# Shaping a nanobody against a ribonuclease P protein

The target was the protein component of ribonuclease P, the enzyme that trims precursor tRNAs, from Bifidobacteriaceae.

Target sequence: MERLKSHRDFVGVLKTRAKVSSKDLVVHFHVRPQDGSDGAGTGVVGPGPKRRLGLAVSKAVGNAVTRNAVKRRFRVLARQHESLLPDSCDVIMRAKPSTPGTEFASLDRQVETLFARVAHRAAKGETAPSGRPHGINPGGETRS

Starting nanobody: EVQLVESGGGLVQAGGSLRLSCVASGIISRLGWVAWYRQPPGNERDWVATIVGGHAYLADSVKGRFTVSRDNAKNTLYLQMNSLEPEDTATYYCWDNNRRIWGQGTLVTVSS

Backbone model:
């Protein structure tokens, strides 16, 4: 995965308010439009990064050594599960205070599950992969 | 060049079952995701099911009646459709996210 470089792009992902959560981390996401970032599928459109990763590991997680260890684990796990994500998206992995104490195998399963949920959200409705919107959102429109 | 080919559509009575297949000419990603969509006559294409990383997701309208599965050894995605209703009448498409390709579709007609 490529790096989410700019503050504007990072804030843009958080501004979508799209997130999935597990016991020990949160994944914020933004599925980007196909223009300019569809290069993986066609190779012709836009050279932009296909999947970009940002990390959010606050001081509440621990000291600098602890935070860097969490960041290293998140980068490894994001790379291992990258192919589960939509091919044109930005994700931010946010640590919880519990993240440093979590076993790597548990974080591995959690990241896999959360990236699968991002893919599901992308396929389900508001972010359908082709330019044809679905007519009905069963979760949002049918009942309160 | 990769192509997706759907099959298994046809005419079936209400309450009946069909199993749709989507075969890829290349490898369907073991780590990526694939989905089923359907387009009812004269309507927009709607999401039906997704399978990703061993997780299966289904639209609320088909939960309990449809299941989705993948056989990586055969490069095949399946949609098992049970208790079919006339409202399930549509052309069914598979989608491979990693290659950003649609299949050509297979028509399912459910008669009352």
């Amino acid at each position: 995965m490529e790096r989410l470089k700019s503050h504007r792009d990072f804030v843009g992902v958080l501004k979508t308010r799209a997130k999935v959560s597990s016991k020990d981390l949160v994944v914020h996401f933004h599925v980007r439009p196909q223009d300019g970032s569809d290069g993986a599928g066609t190779g012709v459109v836009g050279p932009g990064p296909k999947r970009r990763l940002g990390l959010a590991v606050s001081k509440a997680v621990g000291n600098a050594v602890t935070r860097n260890a969490v960041k290293r684990r998140f980068r490894v796990l994001a790379r291992q599960h990258e192919s589960l994500l939509p091919d044109s998206c930005d994700v931010i992995m946010r640590a919880k205070p519990s993240t440093p104490g979590t076993e790597f195998a548990s974080l591995d399963r959690q990241v896999e599950t959360l990236f699968a949920r991002v893919a599901h959200r992308a396929a389900k409705g508001e972010t359908a992969p082709s330019g044809r919107p679905h007519g009905i959102n069963p979760g949002g429109e049918t009942r309160s | 060049e990769v192509q997706l080919v759907e099959s298994g559509g046809g005419l079936v009575q209400a309450g009946g079952s069909l199993r749709l297949s989507c075969v890829a000419s290349g490898i369907i990603s073991r780590l990526g995701w694939v989905a089923w969509y359907r387009q009812p006559p004269g309507n927009e294409r709607d999401w039906v099911a997704t399978i990703v990383g061993g997780h299966a997701y289904l639209a609320d309208s088909v939960k309990g009646r449809f299941t989705v599965s993948r056989d990586n050894a055969k490069n095949t995605l399946y949609l098992q459709m049970n208790s079919l209703e006339p409202e399930d009448t549509a052309t069914y498409y598979c989608w491979d996210n990693n290659r950003r390709i649609w299949g050509q579709g297979t028509l399912v007609t459910v008669s009352s």

Numbering runs sequentially along each chain, without an antibody scheme. All structures and outcomes below are model predictions, untested by experiment.

The 112-residue nanobody sat against a mostly helical surface. In CDR1, Leu31 formed backbone hydrogen bonds with target Ser83 and Leu84, while Trp33 lay on target Ala119 and Ala123. CDR2 residues Thr50, Val52, His55 and Tyr57 lined the target helix from Glu112 to Ala123, helped by framework Tyr37 and Trp47. In CDR3, Arg100 reached target Gln34 and Asp87.

## Design 1: G53A, N97L

G53A with N97L was predicted to destabilize the starting complex. Ala53 rested on target Leu84, and Leu97 covered target Pro86, Ala122 and Ala123, where the old residues had made only glancing contact. However, the binder shifted and Leu31 lost its hydrogen bond to target Ser83, which may have offset the new packing.

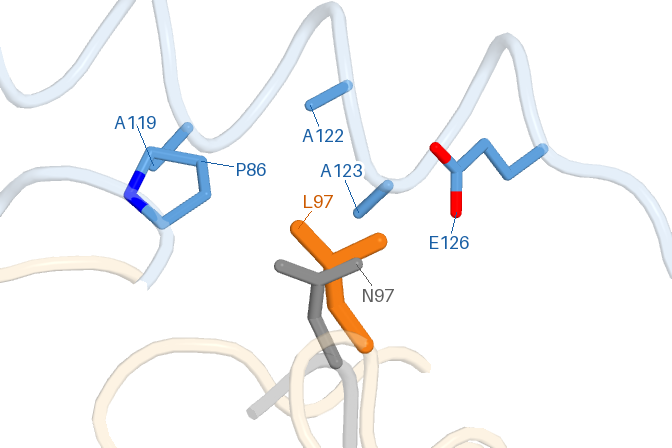
N97L near target Pro86, Ala122 and Ala123, with the old binder overlaid on the new pose (old side chain gray, new orange, target blue). Throughout, dashed lines are the polar contacts of just the one model drawn; the text follows the consensus of the predictions, so the two can differ.

## Design 2: L31R, W33Y, G54S

Predicted affinity was higher with L31R, W33Y and G54S. Arg31 formed a salt bridge with target Glu112, hydrogen-bonded to His81 and the Gln80 backbone, and leaned on Leu84. Tyr33 kept tryptophan's packing and added a hydrogen bond to target His120. Ser54, in CDR2, bonded to Glu112, where glycine had made no lasting contact.

These polar links probably outweighed the contacts lost at target Ala123, though no single mutation can be credited. This became the best design so far, and all three were carried forward.

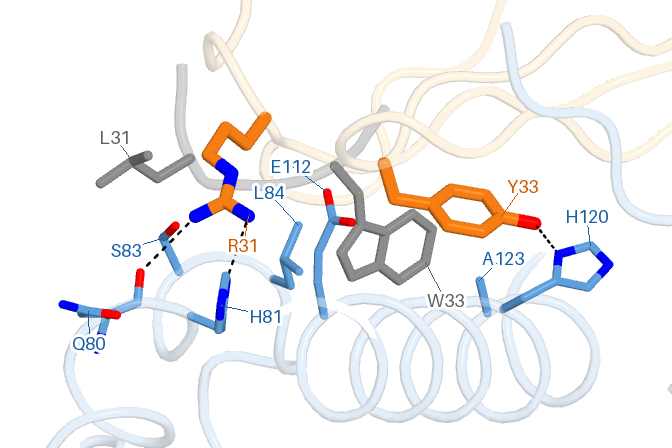
W33Y and L31R with target Gln80, His81, Leu84, Glu112 and His120.

## Design 3: V52A, S54R

V52A and S54R came out behind the best design so far in the prediction. Ala52 still touched target Ala116, and Arg54 replaced serine's hydrogen bond with a salt bridge to target Glu112. Arg31 lost its own bridge to that glutamate, suggesting that the arginines competed for one partner.

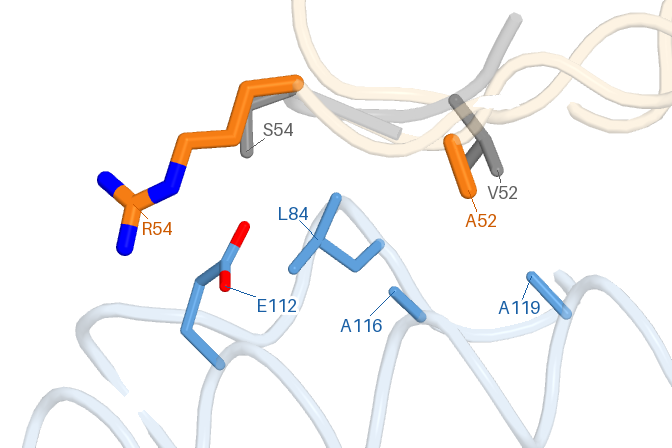
V52A and S54R near target Glu112 and Ala116.

## Design 4: N97L, R100Q

The CDR3 pair N97L and R100Q left predicted affinity about unchanged and was not kept. Leu97 gained nonpolar contact with target Pro86, Ala119 and Ala123, but neutral Gln100 gave up the salt bridge that Arg100 now made with target Glu126. The hydrogen bonds from binder Tyr33 and Ser54 also disappeared, so gains and losses may have canceled.

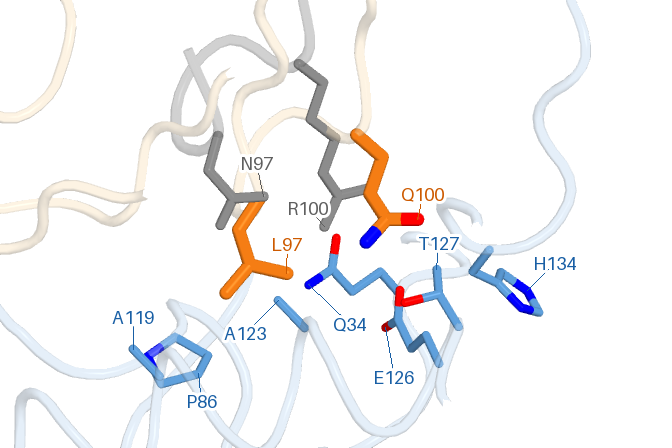
N97L and R100Q near target Pro86, Ala119, Ala123 and Glu126.

## Design 5: Y33F, T50V

Together, Y33F and T50V were predicted to diminish binding sharply. Val50 packed against target His120 and Ala123 more fully than threonine had. Phe33, lacking tyrosine's hydroxyl, lost the hydrogen bond to His120 and touched target Pro86 instead, while Arg31 lost its salt bridge. Extra nonpolar contact apparently could not replace these links.

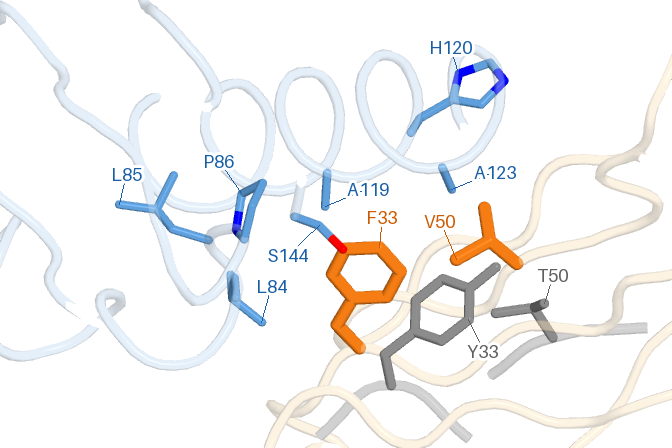
Y33F and T50V among target Pro86, Ala119, His120 and Ala123.

## Design 6: G53A, Y57M

G53A with Y57M was roughly level by the score, and neither was retained. Ala53 settled against target Leu84 and Glu112, while Met57 lay on target His120 as tyrosine had. A flexible nonpolar chain thus seemed an adequate substitute for the ring.

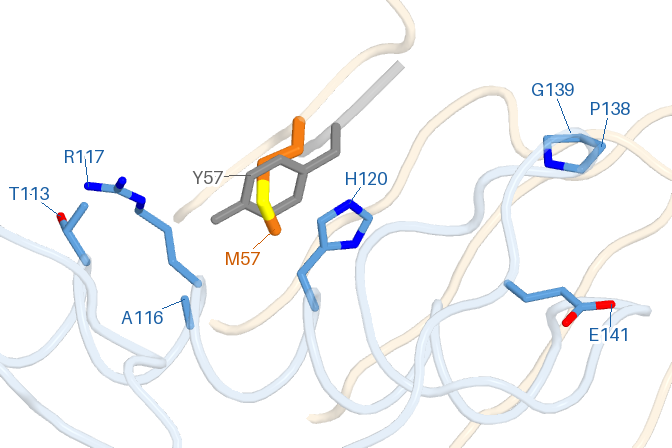
Y57M near target Ala116, Arg117 and His120.

## Design 7: Y33F, Y57V, W95R

The combination of Y33F, Y57V and W95R was far inferior by the score. Val57 stayed on target His120, and Arg95 in CDR3 gained a salt bridge to target Glu126, where tryptophan had no stable contact. Yet Phe33 again missed the His120 hydrogen bond, and Ser54 let go of target Glu112, losses that plausibly outweighed the new bridge.

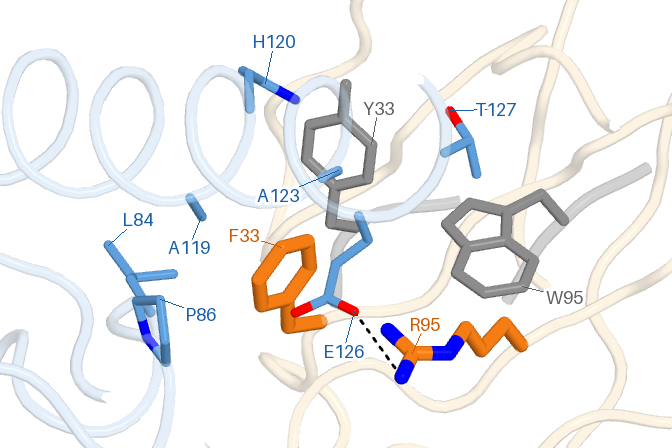
Y33F and W95R with target Ala119, His120, Ala123 and Glu126.

## Design 8: Y33Q, A56H, R100H

Predicted affinity was much lower with Y33Q, A56H and R100H. Gln33 hydrogen-bonded to the backbone of target Ala119 but left His120 and Ala123, hinting that polarity alone could not replace tyrosine. His100 traded the Glu126 salt bridge for contacts with target Gln34 and Arg132. Binder position 56 stayed clear of the target.

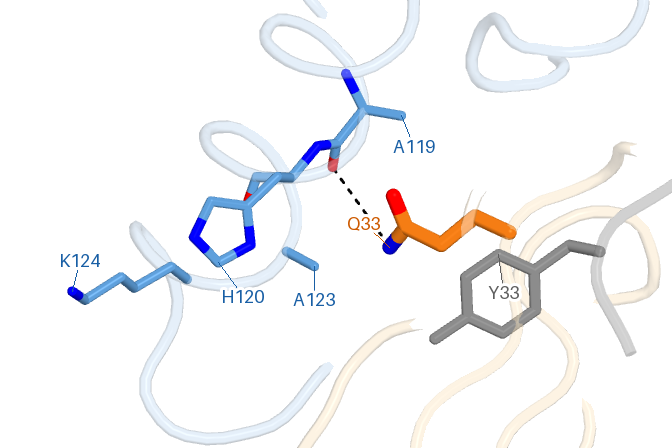
Y33Q beside target Ala119, His120 and Ala123.

## Design 9: Y33F, L58K

Y33F and L58K were predicted to destabilize the complex greatly. Phe33 kept target Ala119 and Ala123 but lost His120 altogether. Because neither leucine nor lysine at binder position 58 engaged the target, this was the clearest hint that the tyrosine hydroxyl mattered, although an indirect effect of Lys58 remained possible.

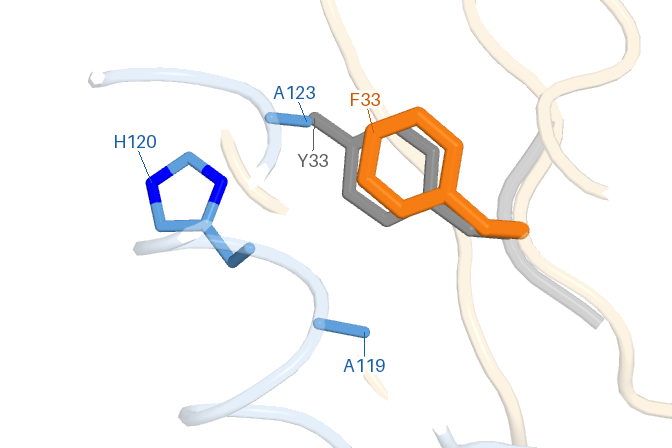
Y33F near target Ala119, His120 and Ala123, with the old binder overlaid on the new pose.

## Design 10: R31M, S54N, L58Y

R31M, S54N and L58Y came out far behind in the prediction. No reliable pose emerged, so the new contacts could not be read. Methionine lacks the charge and hydrogen-bond donors that Arg31 had offered target Glu112, His81 and Gln80, which is one possible explanation.

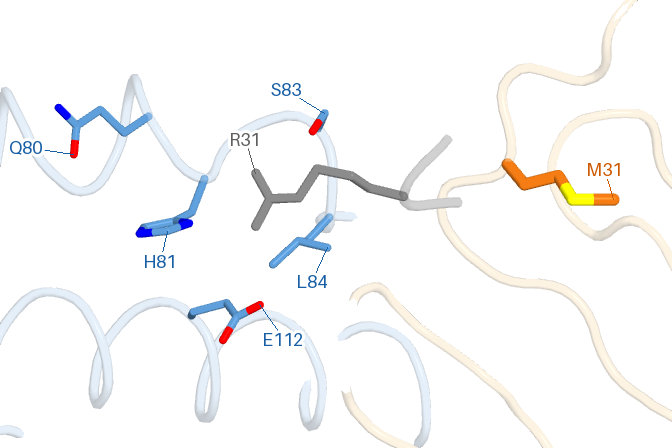
R31M laid onto the earlier design's pose, near target Gln80, His81 and Glu112.

## Design 11: R31K, Y57K

Two lysines, R31K and Y57K, were predicted to diminish binding severely. Lys31 kept the positive charge but merely rested on target Ser83, suggesting that arginine's reach and branched tip mattered too. Lys57 still touched target His120, but binder Tyr33 and Trp47 slipped off it.

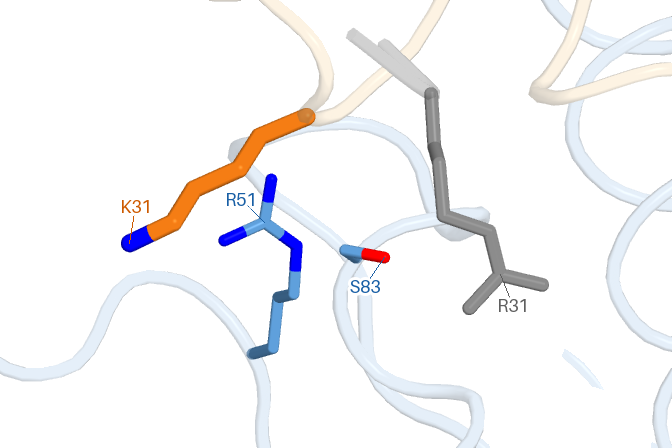
R31K near target Ser83, with the old binder overlaid on the new pose.

## Design 12: G53M, H55F, L58I

With G53M, H55F and L58I in CDR2, predicted affinity was far lower. The model could not place the binder with confidence. Phenylalanine cannot reproduce the hydrogen bond from His55 to target Thr113, and methionine might have crowded target Leu84, but the cause remained uncertain.

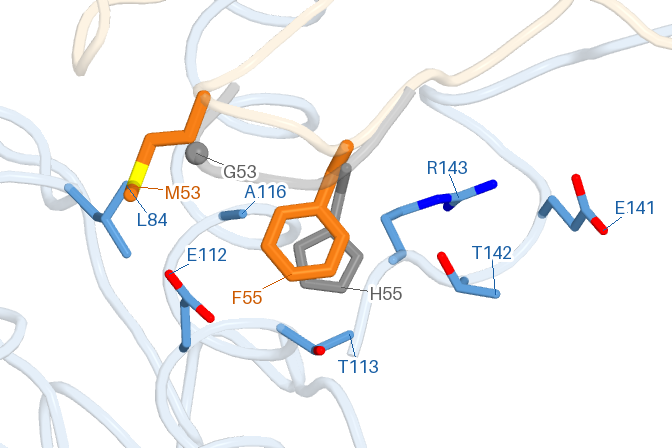
H55F and G53M with target Leu84, Glu112, Thr113 and Ala116.

## Design 13: S54L, Y57N

S54L with Y57N proved greatly inferior by the score. Again the pose was too uncertain to interpret. In principle, leucine removes the hydroxyl that bonded to target Glu112, and asparagine offers little surface to lay against target His120.

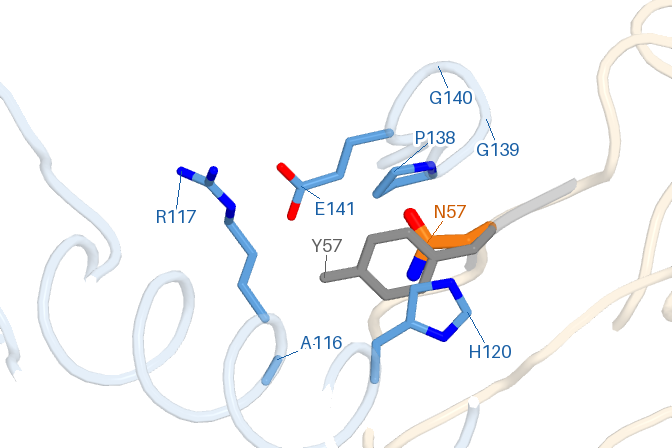
Y57N laid onto the earlier design's pose, near target Ala116, Arg117 and His120.

## Design 14: S29D, Y57F

S29D and Y57F were predicted to boost binding. Position 29 in CDR1 made no persistent contact before or after. Phe57 extended tyrosine's packing on target His120 to Ala116 and Arg117, perhaps because the ring fitted more snugly without its hydroxyl. That points to Phe57, although the mutations were not separated. Both were kept in the new best design so far.

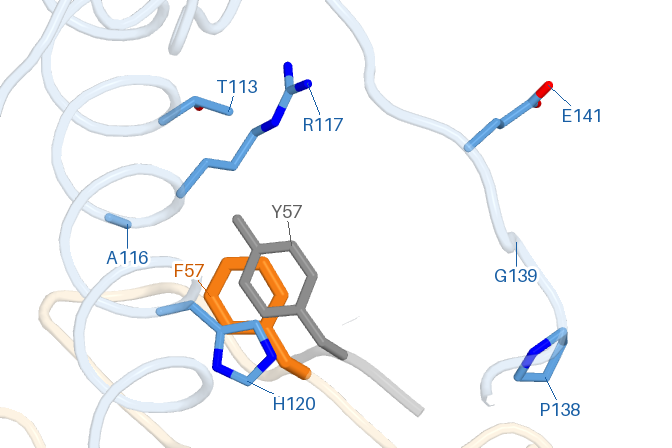
Y57F against target Ala116, Arg117 and His120.

## Design 15: R30H, V52A, S54R

Adding R30H, V52A and S54R left the binder far behind in the prediction. Position 30 in CDR1 remained away from the target, and Ala52 kept target Ala116. As in design 3, Arg54 bridged to target Glu112 while Arg31 lost it, this time along with target His81 and Leu84.

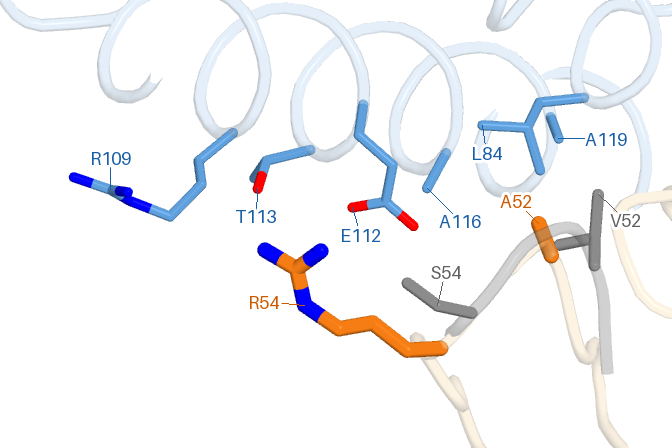
S54R and V52A near target Glu112 and Ala116.

## Design 16: G53K, S54Y

G53K and S54Y were predicted to destabilize the complex strongly. Lys53 formed a salt bridge with target Glu112, but bulky Tyr54 kept neither of the hydrogen bonds serine now made to it. Arg31 lost target Glu112 and His81, and Tyr33 lost its bond to target His120. Another positive charge seemed to have disrupted the network around the glutamate.

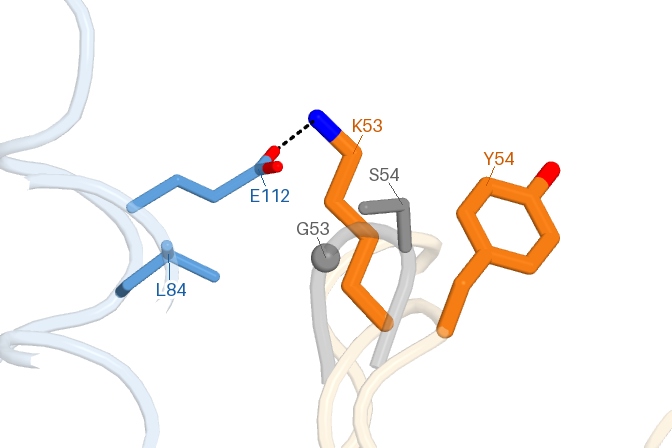
G53K and S54Y beside target Leu84 and Glu112.

## What the target asks of a binder

Design 14 was best overall, carrying S29D, L31R, W33Y, G54S and Y57F. Its predicted affinity was far higher than the starting nanobody's, and its interface was modelled with moderate confidence.

Final sequence: EVQLVESGGGLVQAGGSLRLSCVASGIIDRRGYVAWYRQPPGNERDWVATIVGSHAFLADSVKGRFTVSRDNAKNTLYLQMNSLEPEDTATYYCWDNNRRIWGQGTLVTVSS

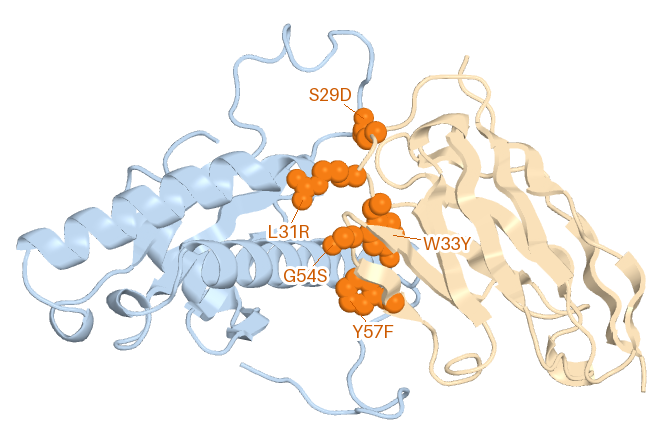
The final complex, with the target pale blue, the binder pale orange and side chains that differ from the start as orange spheres.

The predictions favor a polar network around target Glu112: arginine at binder position 31, also reaching target Gln80 and His81, and a small hydroxyl side chain at 54. Beside them, binder His55 bonds to target Thr113.

Around target His120, they favor tyrosine at 33, which both packs and hydrogen-bonds, and a sizable nonpolar side chain at 57, preferably phenylalanine. Binder Val52 covers target Ala116, and Trp47 lies on target His120 and Lys124. The salt bridge from binder Arg100 to target Glu126 appears less essential.

The changes to avoid, judging from mutations made in combination, are replacing Arg31, removing the hydroxyl or ring of Tyr33, enlarging residue 54, and adding a positive charge at 53 or 54. New contacts did not pay off in the predictions when they cost the existing links to target Glu112 and His120.